Q: What chemical problem does this site pose?

A: The target, the AadA C-terminal domain-containing protein from Bacillales, offers helices rich in greasy side chains, with charged residues among them and loops alongside. A nanobody has to cover that surface while accommodating its polar groups. Nothing here is measured in a lab: every structure and outcome is a computational prediction.

Q: The target sequence is: MDGAAEEIIDNPPAYLTPTYLTLNLSRVLYFIKKGKISSKREGGEWGVKNLPQKFQQLVNQCLNEYNGETDNSNVDSQNFLAFVEYMIQEIKQNISFS

The starting nanobody is: QVQLVQSGGGLVQAGGSLRLSCAASVRIDDSGVIGWYRQAPGKQRELVADIVELVYRVYADSGKGRFTISRDNAKNTVYLQMNRLKPEDTAVYYCHALNLDSPFEGAWGQGTQVTVSS

Structure prediction before any mutation:
């Protein structure tokens, strides 16, 4: 990685991978929308079924990596960034504007 | 409770630059989302940019390519660098911090006016 244009922050903890963030955001939105306290795995399972279709494959990829079923997932950066944008907007909308 | 104190606004001519600052009373860590919103008179408050979990930056289309969000960990401060400013960027800018582990406890800064003259 040659320093993507949007990354000018100190070395982040190694666990802050796309898989970690994808599943964590899914867990948070699941809690906000359904009142379910869940694991990242459970949040991801909800997300595969309930998020917009364009993100369901991303979430499923991250679940497979998280469960040890695949190694070193090749996450599409543009789709991942679109997912983060979508999820943060949804989270904020459901706590600030509902 | 996180307290956010903003600075750096003001009056600037179109094409100019400003840097907004948002100092947090406590460290915003890897469960945090901190960023900027703006609100022009008679309009809804809209997202400008976020830093998500220390790593990922999200930009609204209106400022993409012109605005850069960044962070100084030593000062617990987040910045919005705004370049090539246009009159349509005129608004009150608000810093916002959210903890994903307690998402109903977000905090707003006090707001700072940015005015871009033609």
């Amino acid at each position: 990685m040659d320093g993507a244009a949007e990354e000018i922050i100190d070395n982040p903890p190694a666990y802050l991978t796309p898989t970690y963030l994808t599943l964590n955001l899914s867990r948070v939105l699941y809690f906000i929308k359904k009142g379910k306290i869940s694991s990242k795995r459970e949040g991801g399972e909800w997300g595969v079924k309930n998020l917009p279709q364009k993100f369901q494959q991303l979430v499923n990829q991250c679940l497979n990596e998280y469960n040890g079923e695949t190694d070193n997932s090749n996450v599409d950066s543009q789709n991942f960034l679109a997912f983060v944008e979508y999820m943060i907007q949804e989270i904020k909308q459901n706590i600030s504007f509902s | 409770q996180v307290q956010l104190v903003q600075s750096g606004g003001g009056l600037v001519q179109a094409g100019g630059s400003l840097r907004l600052s948002c100092a947090a009373s406590v460290r915003i860590d890897d469960s945090g989302v901190i960023g900027w919103y703006r609100q022009a008179p008679g309009k809804q408050r809209e997202l400008v940019a976020d830093i998500v979990e220390l790593v990922y930056r999200v930009y609204a289309d209106s400022g993409k390519g012109r605005f850069t969000i960044s962070r100084d960990n030593a000062k617990n401060t987040v910045y919005l660098q705004m370049n090539r400013l246009k009159p349509e960027d005129t608004a009150v800018y608000y810093c916002h911090a959210l903890n994903l582990d307690s998402p109903f406890e977000g905090a707003w800064g006090q707001g700072t006016q940015v005015t871009v003259s033609s």

How are mutations judged?

A: Each step mutates the baseline, the best binder so far, and is compared with it. Numbering is sequential along each chain rather than by an antibody scheme.

Q: Is the binder worse after p.Tyr59Arg?

A: Yes, it is predicted to bind far worse, with no reliable pose. Tyr59, in CDR2, has no stable target contact to lose, so contacts don't explain this.

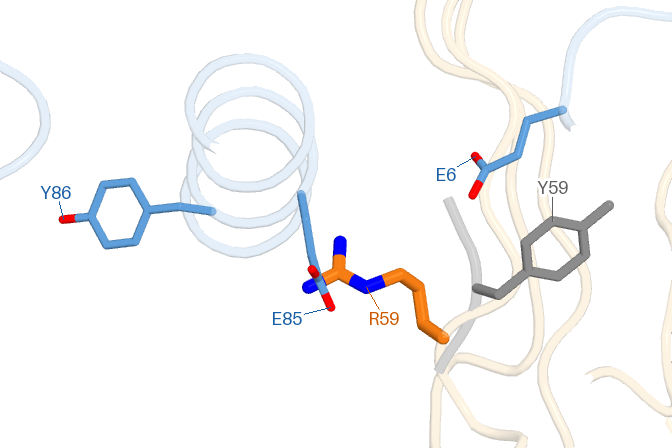
p.Tyr59Arg, overlaid on the earlier pose near target Glu6, Glu85 and Tyr86, with the old side chain gray, the new orange and target residues blue. Here and below, any dashes link polar atoms that lie close in one sampled model; the discussion ignores those that don't recur across predictions.

Q: What is the expected effect of p.Val58Asn?

A: Weaker predicted binding. CDR2's Val58 rests against target Glu85, whereas asparagine finds no lasting partner and the pose shifts. A polar amide probably replaces that nonpolar packing poorly.

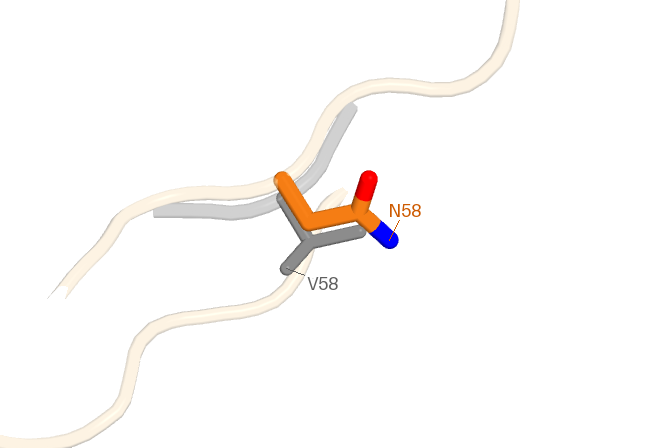
p.Val58Asn, with the old binder overlaid on the new pose and no target residue near enough to draw.

Q: Would p.Leu100Gly mature affinity?

A: No, predicted affinity erodes sharply, and the pose becomes uncertain. Leu100, in CDR3, nestles against target Leu25, Val28 and Ile91. Glycine removes the side chain, presumably leaving that hydrophobic patch uncovered.

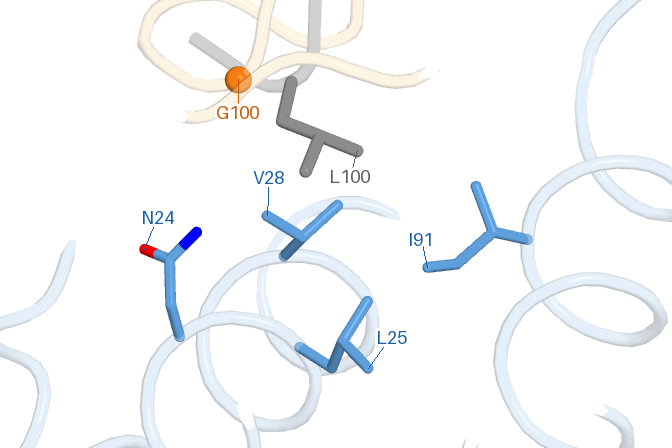
p.Leu100Gly beside target Leu25, Val28 and Ile91.

Q: Does p.Val52Tyr push affinity up or down?

A: Neither, in the prediction. The CDR2 tyrosine keeps valine's contacts with target Val84 and Ile88 and adds Leu21 and Leu25. But the pose shifts and binder Glu53 loses its hydrogen bond to target Asn24, among other losses that may cancel the gain.

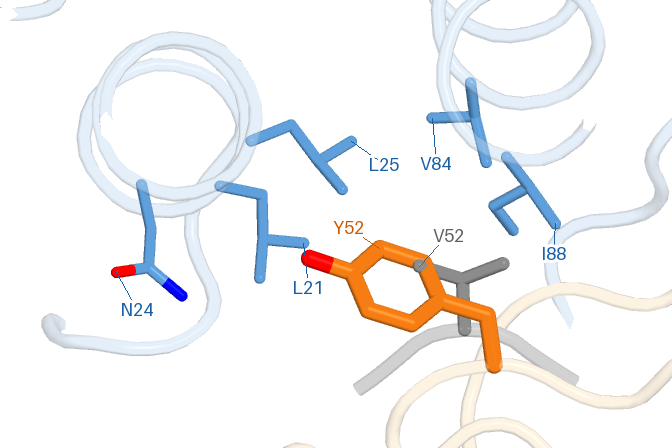
p.Val52Tyr among target Leu21, Leu25, Val84 and Ile88.

Q: What's the outcome of p.Asp30Tyr + p.Leu98Phe?

A: A predicted improvement, and the new baseline. In CDR1, Tyr30 gives up aspartate's hydrogen bond to target Tyr15, keeps Leu16 and gains Pro12 and Pro13. In CDR3, Phe98 reaches target Ile91 and Lys92 as well as leucine's partner, Ile95. Both rings cover more surface, but this step cannot apportion credit.

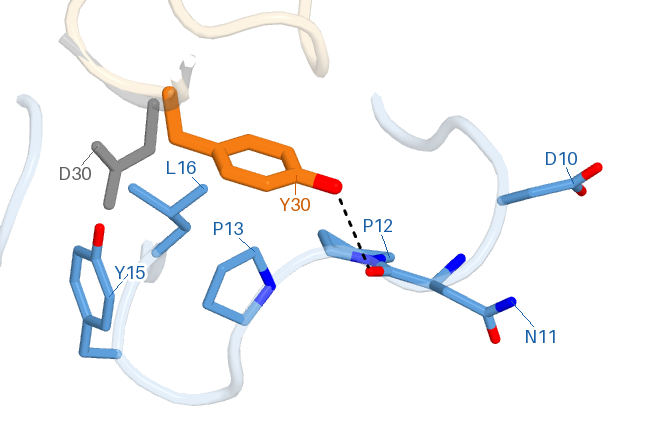
p.Asp30Tyr beside target Pro12, Pro13, Tyr15 and Leu16.

Q: Is binding worse after p.Val58Ile?

A: No, it is predicted to be better, so Ile58 joins the baseline. Still touching target Glu85, the side chain now reaches Ala5, Val84 and Ile88, and binder Arg71 gains a salt bridge to target Asp10. Given the asparagine result, this spot seems to reward nonpolar reach.

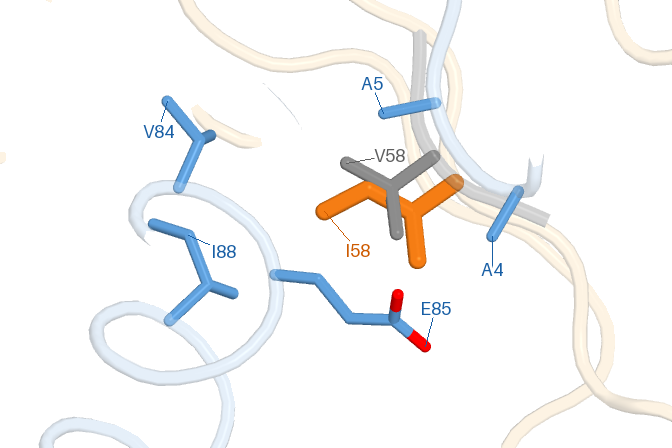
p.Val58Ile among target Ala5, Val84, Glu85 and Ile88.

Q: What effect should p.Asp101Arg have?

A: Essentially none is predicted, so Asp101 stays. The charge reversal in CDR3 breaks a salt bridge with target Arg27 and forms nothing stable instead. That pairing apparently contributes little.

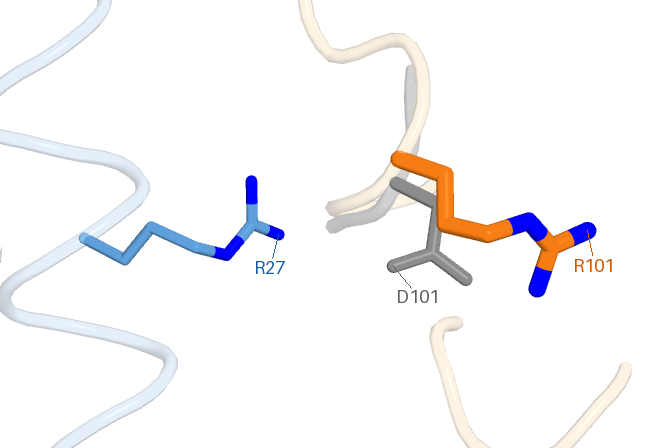
p.Asp101Arg near target Arg27.

Q: Is p.Leu54Gln + p.Phe104Ile affinity-maturing?

A: No, predicted affinity falls. CDR2's Leu54 has no consistent contact, and glutamine only grazes target Asp10. CDR3's Phe104 lies against target Phe31, Ile32 and Ile95, while isoleucine just brushes Ile95 and Ser98. Losing the ring is a plausible cause, though neither mutation is isolated.

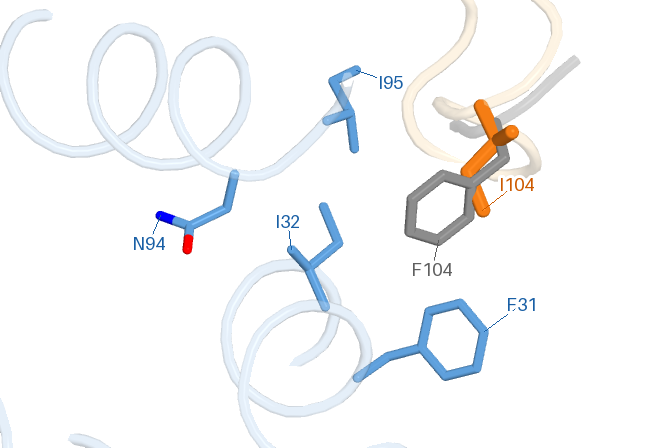
p.Phe104Ile near target Phe31, Ile32 and Ile95.

Q: Which way does p.Leu100Arg move affinity?

A: Far down in the prediction, with no dependable pose. A long, charged side chain replaces the leucine against target Leu25 and Val28. Together with glycine, this suggests the patch needs hydrophobic bulk.

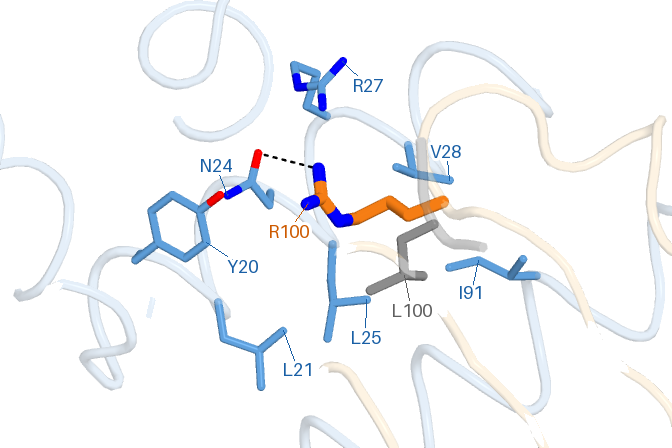
p.Leu100Arg near target Leu25, Arg27 and Val28.

Q: What comes of p.Phe98Val?

A: A reduction in predicted binding. Valine retains target Ile95 but loses Ile91 and Lys92, and the pose shifts. It is probably too short to span this stretch of helix.

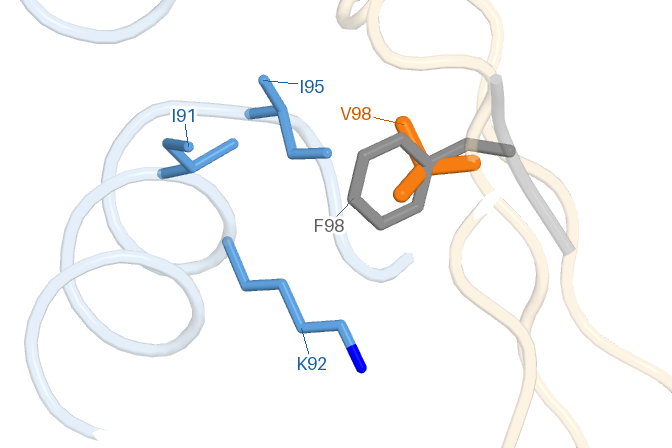
p.Phe98Val facing target Ile91, Lys92 and Ile95.

Q: Does p.Tyr56Leu make a worse binder?

A: No, predicted binding is about the same, and Tyr56 stays. At this CDR2 position, leucine keeps target Leu21 and Phe80, trading Glu7 and Leu81 for Val84. Nonpolar packing seems sufficient without the ring or hydroxyl.

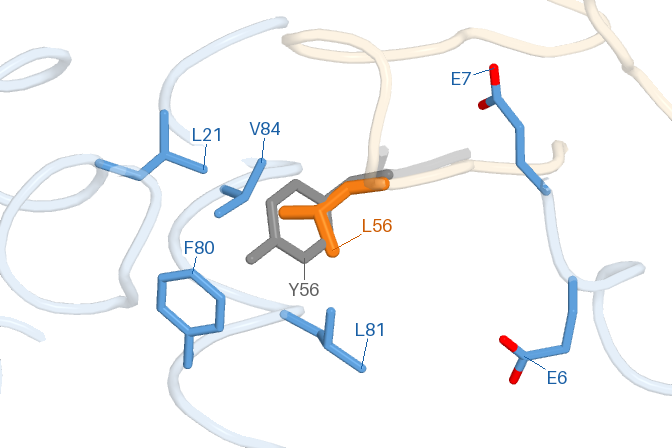
p.Tyr56Leu among target Leu21, Phe80, Leu81 and Val84.

Q: What is expected from p.Val55Arg?

A: No real change in predicted binding, so it is not kept. CDR2's Val55 makes a backbone-to-backbone hydrogen bond with target Ile8; arginine bonds to the backbone of Leu16 instead. The exchange looks roughly even.

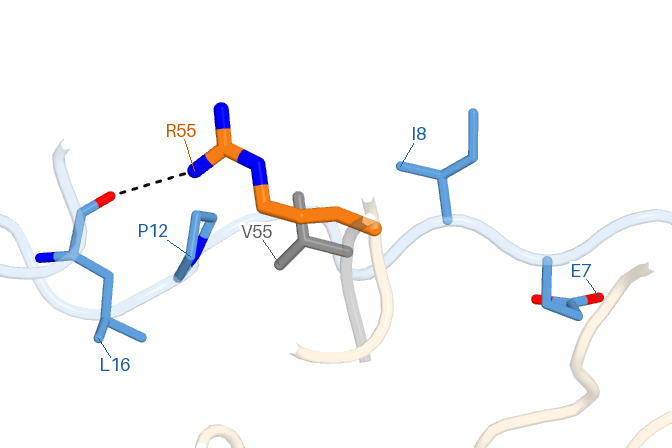
p.Val55Arg near target Ile8 and Leu16.

Q: Would p.Glu53Phe count as affinity maturation?

A: No, predicted affinity stays flat and the baseline stands. Phenylalanine adds target Leu25 to glutamate's contact with Leu21. Perhaps offsetting this, binder Val52 loses target Val84, and the salt bridge to target Arg27 disappears.

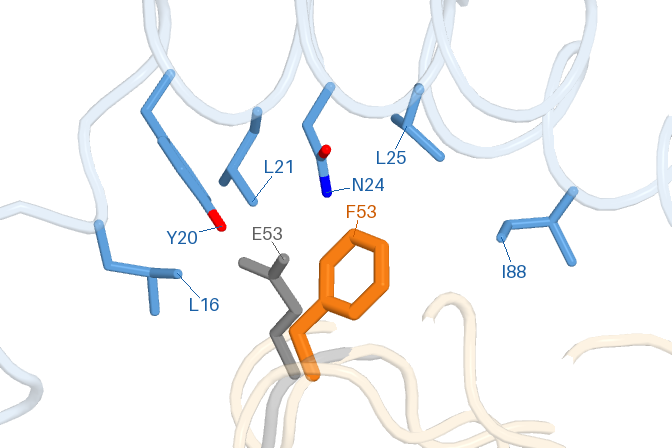
p.Glu53Phe beside target Leu21 and Leu25.

Q: Does affinity go up or down with p.Tyr30Phe + p.Val52Ala?

A: Down, as predicted. Phe30 preserves tyrosine's contacts with target Pro13 and Leu16, while Ala52 keeps target Ile88 but loses Val84. The smaller side chain may leave a gap, though the missing hydroxyl could also matter.

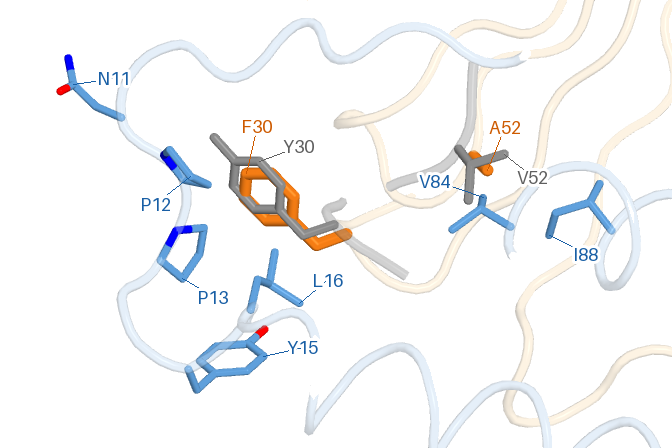
p.Tyr30Phe + p.Val52Ala near target Pro13, Leu16, Val84 and Ile88.

Q: What's the outcome of p.Phe98Leu?

A: Reduced predicted binding. Restoring the original leucine leaves only glancing contact with target Ile91, Lys92 and Ile95. This isolates Phe98, suggesting that its broad ring contributed to the earlier double mutation's gain.

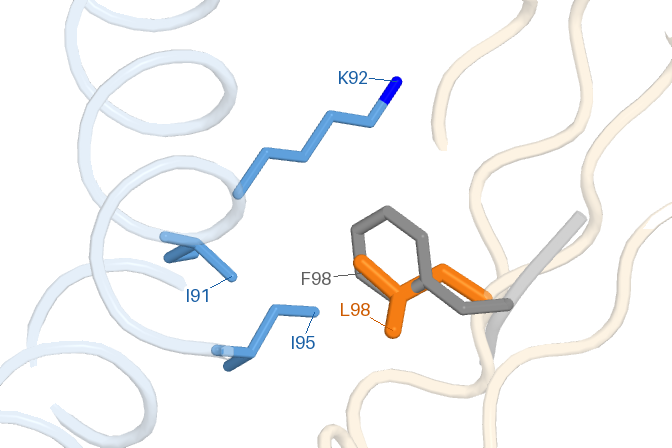
p.Phe98Leu facing target Ile91, Lys92 and Ile95.

Q: Is the binder worse with p.Leu100Pro + p.Pro103Leu?

A: Yes, far worse in the prediction. Pro100 still touches target Leu25 and Val28, and Leu103 adds target Phe31 to proline's Ile32, so local contacts don't explain it. Moving a proline may reshape CDR3: the pose shifts, and binder Arg57 and Ile58 lose contacts near the target's N-terminus.

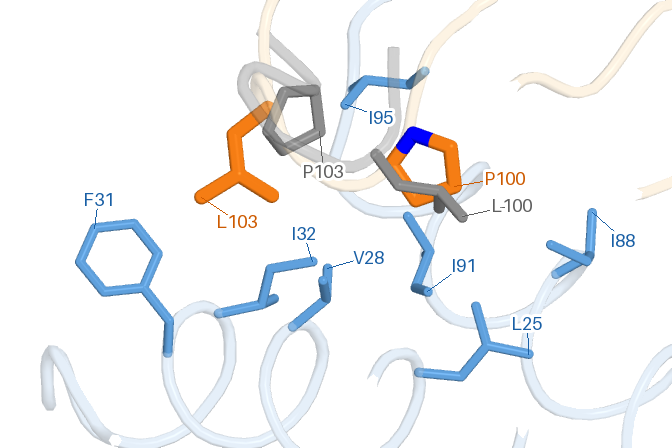
p.Leu100Pro + p.Pro103Leu against target Leu25, Val28, Phe31 and Ile32.

Q: What is the expected effect of p.Glu53Asn?

A: Enhanced predicted binding, making this the baseline. Asparagine keeps target Leu21, adds Leu16 and hydrogen-bonds to the backbone of Tyr15. Binder Tyr30 moves from target Pro13 and Leu16 to Tyr15 and Tyr20. A short, neutral amide seems to suit this loop edge, offering a bond that phenylalanine's ring cannot.

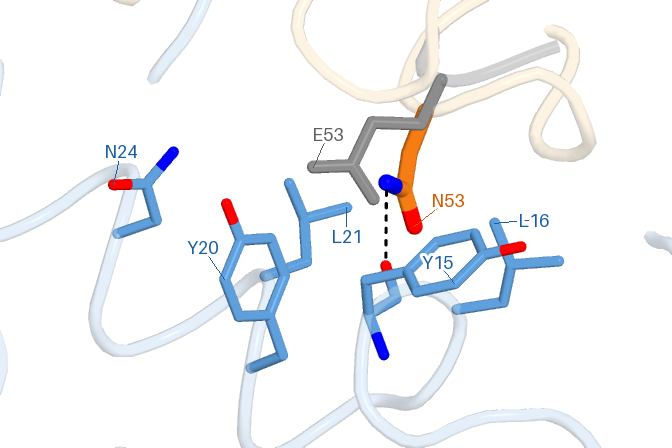
p.Glu53Asn beside target Tyr15, Leu16 and Leu21.

Q: Which design is best overall?

A: The one carrying p.Asp30Tyr + p.Glu53Asn + p.Val58Ile + p.Leu98Phe, predicted to bind far better than the start, with a confidently modelled interface.

Its sequence is: QVQLVQSGGGLVQAGGSLRLSCAASVRIDYSGVIGWYRQAPGKQRELVADIVNLVYRIYADSGKGRFTISRDNAKNTVYLQMNRLKPEDTAVYYCHAFNLDSPFEGAWGQGTQVTVSS

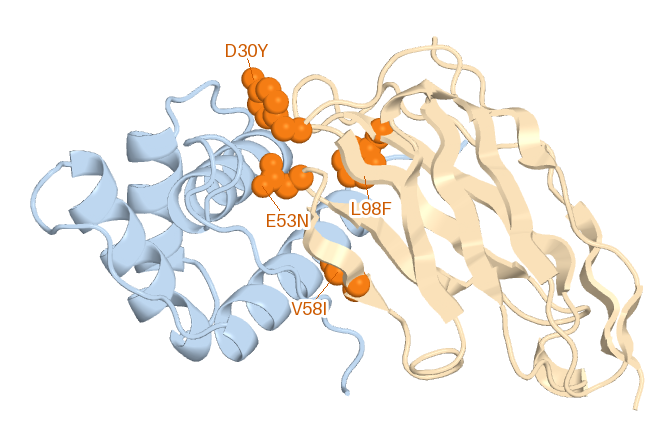
The final complex, with the target pale blue, the binder pale orange and side chains differing from the start as orange spheres.

Q: What does this target want from a binder?

A: The predictions favor close hydrophobic packing on its helices: binder Leu100 against target Leu25 and Val28, Phe98 across target Ile91, Lys92 and Ile95, and Ile58 against target Val84 and Glu85. At the loop edge, they favor binder Asn53 bonding to the target backbone. Binder Tyr30, Phe104 and at least valine's bulk at 52 are worth keeping, though the evidence comes from paired mutations. Binder Asp50 and Tyr37 engage target Lys92 but are untested.

Binder positions 55, 56 and 101 tolerate the substitutions tried, and extra aromatic contacts at 52 or 53 bring no predicted gain. The predictions disfavor glycine or arginine at 100, smaller residues at 98, asparagine at 58, arginine at 59, and swapping CDR3's Leu100 and Pro103.